The target is the universal stress protein UspA from Haloferax.

Target sequence: MYHTVLVPTDGSARSRAAARRAIDLAGVYGASIHALAVIDTADLGLWTASDVPVERVQASLRDDAEMAVEEVASLAADAGVPCETAVRIGVPYREILDATAEADADLVVMATHGRTGLEHAVLGSTTERVVRLSDVAVLTVRE

Starting nanobody (VHH), numbered sequentially along the chain: QVQLQESGGGLVQAGGSLRLSCAASGNIEDFRIMGWYRQAPGKEREFVAAIYRFGSTIYADSVKGRFTISRDNAKNTVYLQMNSLKPEDTAVYYCASELGTYWGQGTQVTVSS

Co-folded model of the target and the binder:
């Protein structure tokens, strides 16, 4: 039986599919959703050669991350499932594990792969690390 | 791999407008960031504009208010609407994904006074 389901999203179709599955499960168990987007600090590094101020890059990345979690919240609301949202900055797998503990989540639902789909492994690197290191159950959703 | 193809460049007089298009071979929803860069002769390539998956945008100060980046996921295409063009905007414009992980071949924009 689950009470709080952590749902990482990067706004991709793959993460949206995982979010839909999580919302279905939460509806069955009377659980709530904690939607999380992580601004990857490696993505901030991509902008270092740019003449755009770092504060503007961070604000824009936060705006986009907020839209991603708001999408999950909208899907949850349509299904009558309570949802809270959060945006964090850091290393994705670490922030997912930390948020899981902080929210007292008892399930993590995430896609097998992240935003690009260009990886050749069975699981994306973030998902693989969350599965290996999680103290709670992890459900991986194939697209 | 991802292939990006720009179009819409050309010769235009100062004050005019052009719309650039960037068609992608892969699904642009899989990329967090799509954008445009430009390179004038003898200068380094510089950032112009980017758009995130959900539509948040960022612009270089030199083009802010004059250029608009947009995306059409159904057509798998990113656009750059360039208004109030100046001779200083003359450059080869490149489409890029993930801030330059993949590049197009470029399209020439020439703004005459």

Every structure and binding outcome here is a computational prediction, not a measurement.

## Positions 31 and 56

Changing F to D at position 31 and S to I at position 56 is predicted to impair binding. Binder F31 has no stable contact, while S56 grazes target S60, D63, D64 and M67. The variant cannot be placed reliably, so the cause is unclear. The starting design remains the baseline.

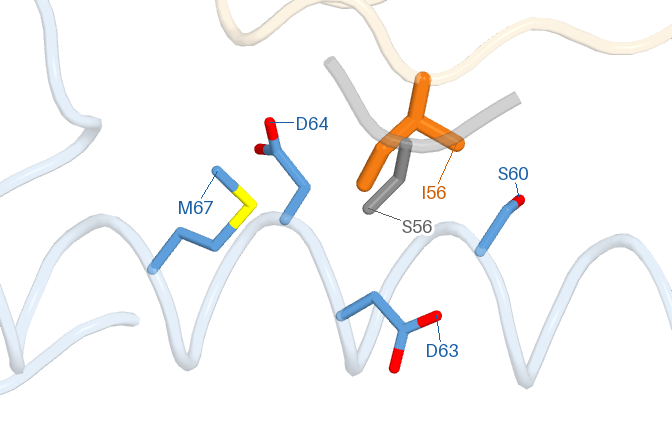
S (gray) to I (orange) at position 56, with target S60, D63, D64 and M67 in blue. The close-ups each come from a single predicted structure, whose polar contacts are dashed; a bond that most other predictions lack is treated as absent in the text.

## Positions 33 and 59

With I to L at position 33 and Y to Q at position 59, predicted binding is about the same. Either residue at 33 only brushes target W47, and position 59 hydrogen-bonds to target R56 through its backbone, which glutamine preserves. Neither change is kept.

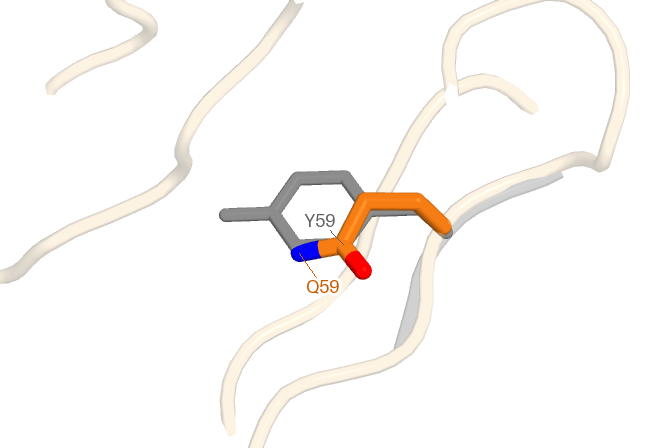
Y to Q at position 59, with no target residue near enough to show.

## Positions 29 and 58

Changing E to D at position 29 and I to L at position 58 is predicted to improve binding. The shorter D29 turns glancing contacts into packing against target S12 and a hydrogen bond to the target A13 backbone. L58 stays on the hydrophobic patch of target W47, V52 and V57, trading target S60 for R56. Either could help, and both enter the baseline.

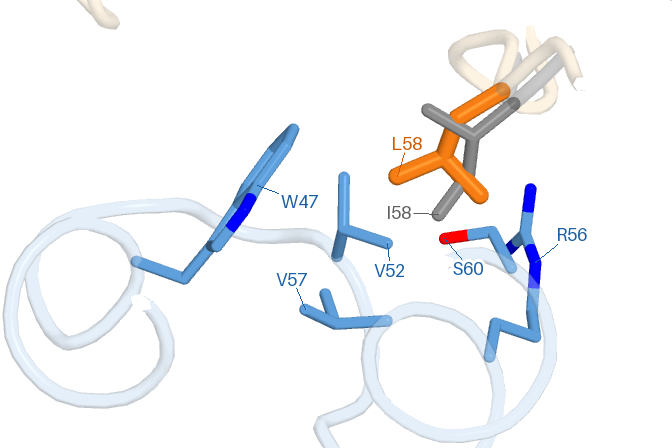
I to L at position 58, beside target W47, V52, R56, V57 and S60.

## Position 54

A variant with F to A at position 54 is predicted to bind far worse. The change removes a ring lying against target G11, D64, M67, A68 and E71, and no dependable binding mode emerges. This baseline seems to rely on that packing, and it keeps F54.

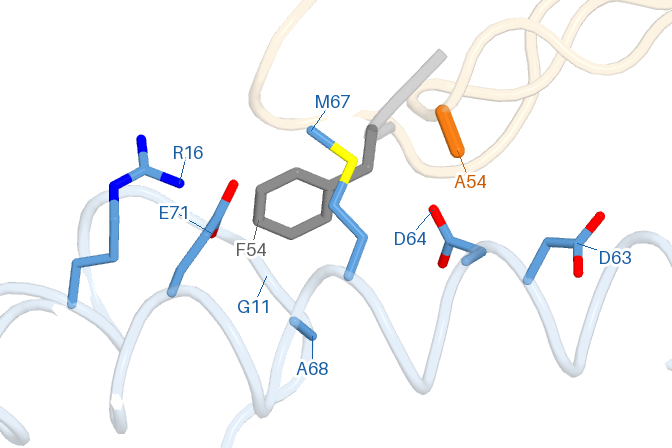
F to A at position 54, near target G11, D64, M67, A68 and E71.

## Positions 52 and 101

Together, Y to F at position 52 and T to Q at position 101 are expected to enhance affinity. Without the hydroxyl, F52 loses hydrogen bonds to target W47 and S60 but still rests against target S60, L61 and D64. Q101 gains a light touch on target T116. These contacts do not clearly explain the gain, but both changes join the baseline.

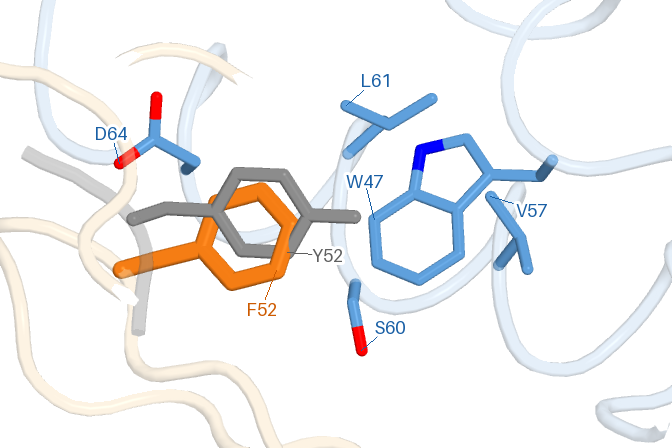
Y to F at position 52, among target W47, V57, S60, L61 and D64.

## Positions 52 and 56

Changing F to E at position 52 and S to R at position 56 is expected to reduce affinity sharply. No reliable complex forms in the model, and the baseline stands. Glutamate would put a negative charge near target D64, while arginine may be too large for the spot where serine hydrogen-bonds to target S60.

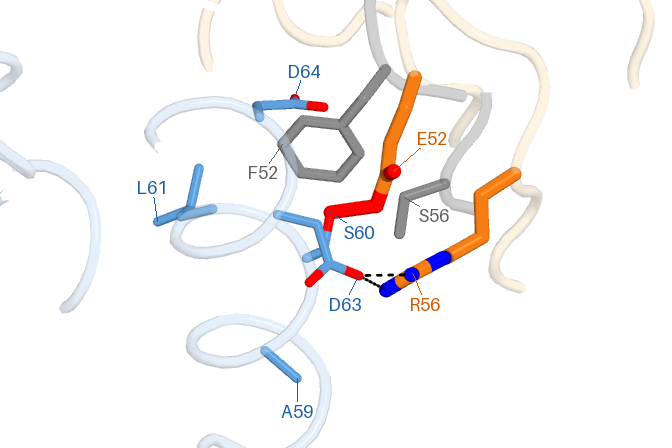
F to E at position 52 and S to R at position 56, near target S60, L61, D63 and D64.

## Position 102

Swapping Y to H at position 102 leaves predicted binding essentially unchanged. Tyrosine only skims target T116 and histidine makes no lasting contact, so little seems to be at stake. Y102 stays.

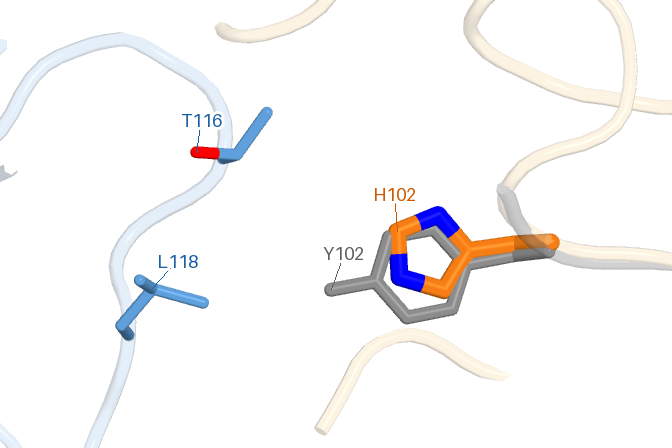
Y to H at position 102, with target T116 and L118.

## Positions 32 and 52

The variant with R to D at position 32 and F to T at position 52 is predicted to bind much worse. Its placement is uncertain, and it is dropped. Aspartate could turn a salt bridge with target D43 into repulsion, and threonine probably cannot replace the ring against target S60, L61 and D64.

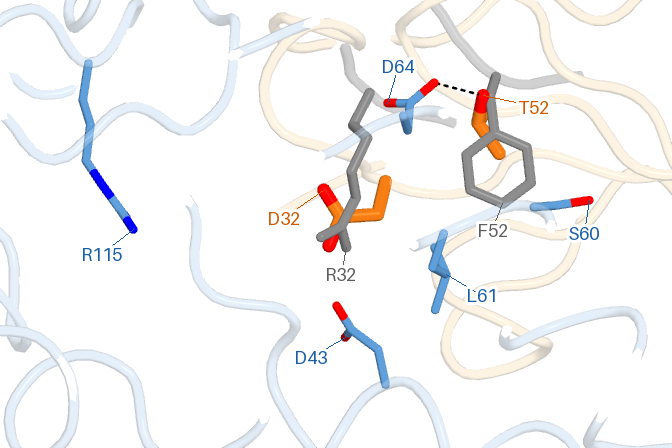
R to D at position 32 and F to T at position 52, with target D43, S60, L61, D64 and R115.

## Aromatics at 32 and 52

Combining R to F at position 32 with F to Y at position 52 is predicted to impair binding. F32 gives up the salt bridge to target D43 and lies against target L61 and R115. Y52 regains its hydrogen bond to target S60. Either the lost charge or the restored hydroxyl could be responsible, and the baseline holds.

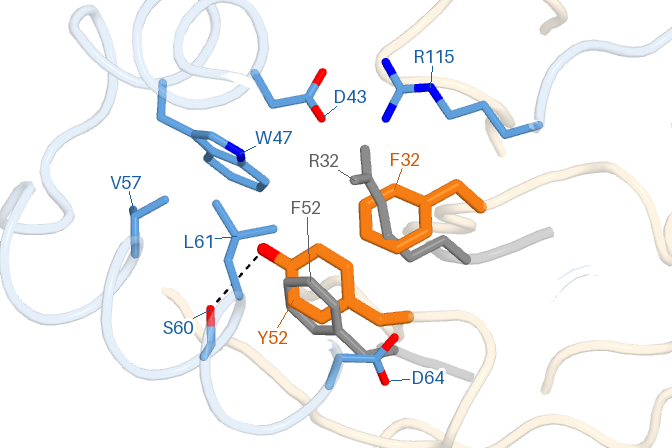
R to F at position 32 and F to Y at position 52, near target D43, S60, L61 and R115.

## Position 54 again

On the current baseline, F to A at position 54 is predicted to improve binding, and it is kept. Alanine gives up target A68 and E71, sits against target D63, D64 and M67, and hydrogen-bonds to D64 through its backbone. The neighboring binder R53 gains its own backbone bond to target D64 and packing with M67, suggesting that the loop settles closer to the helix.

The same change was strongly disfavored earlier. The two baselines differ only at 52 and 101, so one or both apparently alter what position 54 needs.

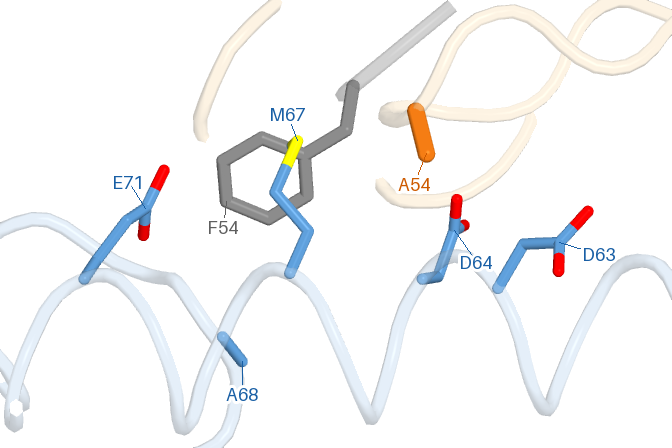
F to A at position 54, beside target D63, D64, M67, A68 and E71.

## Positions 30 and 59

Changing D to W at position 30 and Y to N at position 59 has little effect on expected affinity. W30 loses the contacts with target S12 and the A13 backbone, but binder D29 takes them over, which may compensate. Position 59 remains peripheral. Neither change is carried forward.

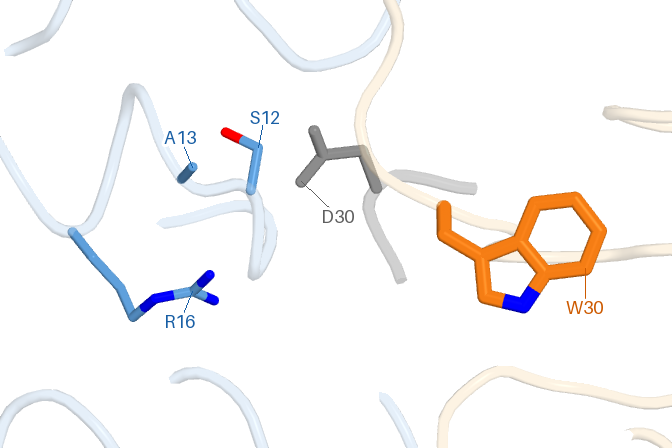
D to W at position 30, near target S12, A13 and R16.

## Leucine at 54

Going from A to L at position 54 is expected to reduce affinity. Leucine reaches target G11, A68 and E71, but binder R53 loses its hydrogen bonds to target G11 and D64, bonding to the target D10 backbone instead. In this background, bulk seems to disturb the neighboring residue. A54 stays.

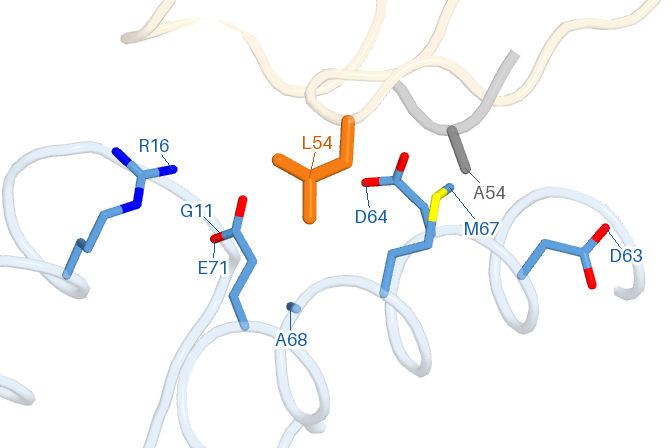
A to L at position 54, among target G11, D64, M67, A68 and E71.

## Glutamines at 32 and 52

With R to Q at position 32 and F to Q at position 52, the nanobody is predicted to bind far worse. The changes remove both the salt bridge to target D43 and the ring against target W47, S60, L61 and D64. With no trustworthy pose, their effects cannot be separated. Both are discarded.

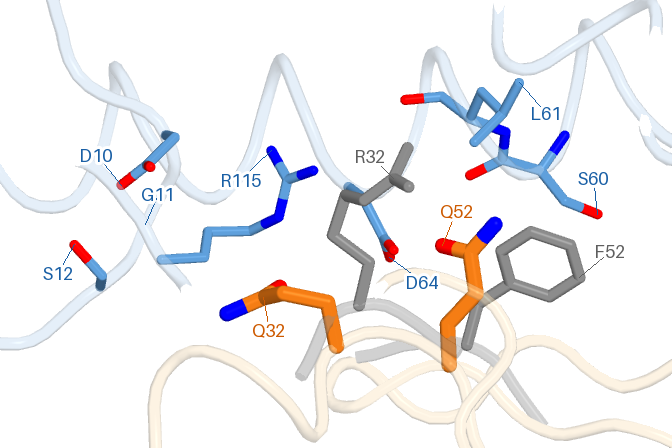
R to Q at position 32 and F to Q at position 52, overlaid on the earlier design's pose near target S12, L61, D64 and R115.

## Positions 52 and 56 again

Pairing F to Y at position 52 with S to R at position 56 is predicted to impair binding severely. The variant finds no convincing fit, so the baseline stands. Earlier designs accommodate Y52, which casts suspicion on arginine: it may crowd the site where serine touches target S60 and hydrogen-bonds to target D63.

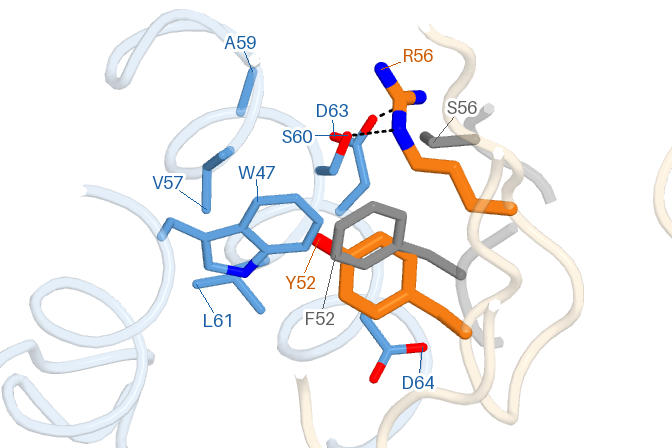
F to Y at position 52 and S to R at position 56, with target W47, S60, L61, D63 and D64.

## Positions 53 and 99

Changing R to K at position 53 and L to F at position 99 leaves expected affinity about level. Lysine keeps the hydrogen bonds to target G11 and D64 but loses the salt bridge to target E71. F99 retains target L46 and W47 and adds D43 and V57. The effects may cancel or both be small, and neither change is kept.

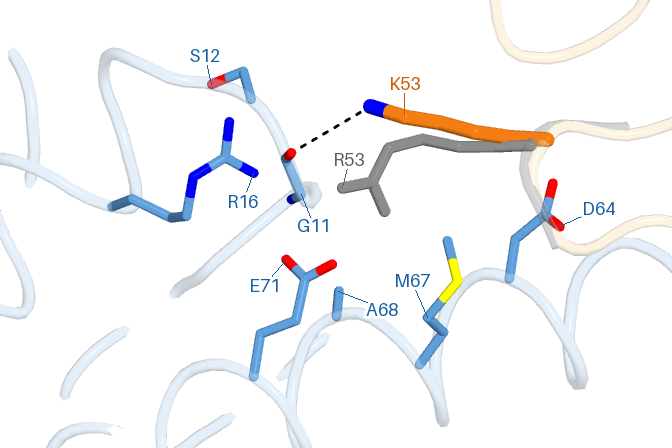
R to K at position 53, near target G11, R16, D64, M67 and E71.

## Positions 32 and 98

A variant with R to F at position 32 and E to D at position 98 is predicted to bind better. F32 exchanges the salt bridge to target D43 for packing against target G11, S12 and R115, while D98 loses a faint contact with target L46. The ring sits differently than in the earlier F32 variant, which had Y52, F54 and E98, so context may matter. Neither change is tested alone, and both are kept.

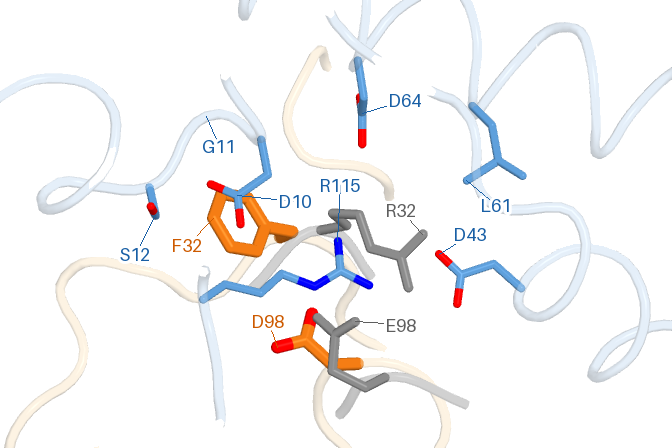
R to F at position 32 and E to D at position 98, with target G11, S12, D43 and R115.

## What UspA wants from a binder

That last variant is the best overall, with a confidently modelled interface and far better predicted binding than the start. It carries D29, F32, F52, A54, L58, D98 and Q101.

Final sequence: QVQLQESGGGLVQAGGSLRLSCAASGNIDDFFIMGWYRQAPGKEREFVAAIFRAGSTLYADSVKGRFTISRDNAKNTVYLQMNSLKPEDTAVYYCASDLGQYWGQGTQVTVSS

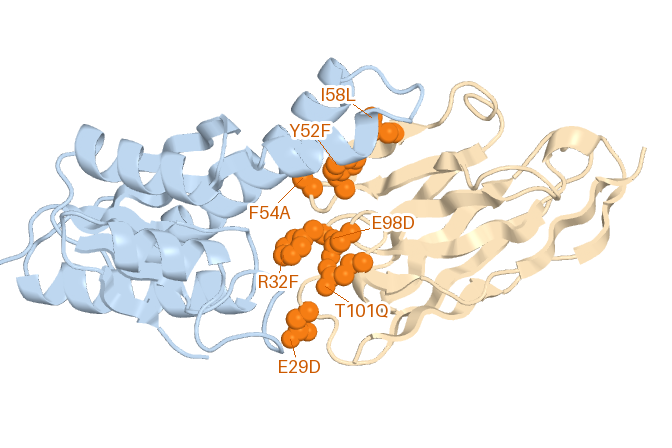
The final complex, with the target in pale blue, the binder in pale orange and side chains that differ from the start as orange spheres.

The predictions favor hydrophobic side chains around target W47, supplied by binder F47, F52, L58 and L99. CDR2 carries much of the interface along the target helix from R56 to E71. Here the favored combination is phenylalanine at 52, a small polar serine at 56, and alanine at 54, with the backbones of 53 and 54 bonding to target D64. Alanine is favored only once F52 and Q101 are present. Arginine suits 53, though lysine appears tolerated alongside F99.

In CDR1, an aspartate at 29 or 30 can engage target S12 and A13. Position 32 takes arginine for a salt bridge or, in the final background, phenylalanine for packing. Changes at 33, 59 and 102 make little predicted difference.

The predictions disfavor polar, nonaromatic residues at 52 and bulky ones at 56, though both lessons come from paired changes. They also disfavor restoring bulk at 54 once F52 and Q101 are in place, even though a larger side chain touches more of the target.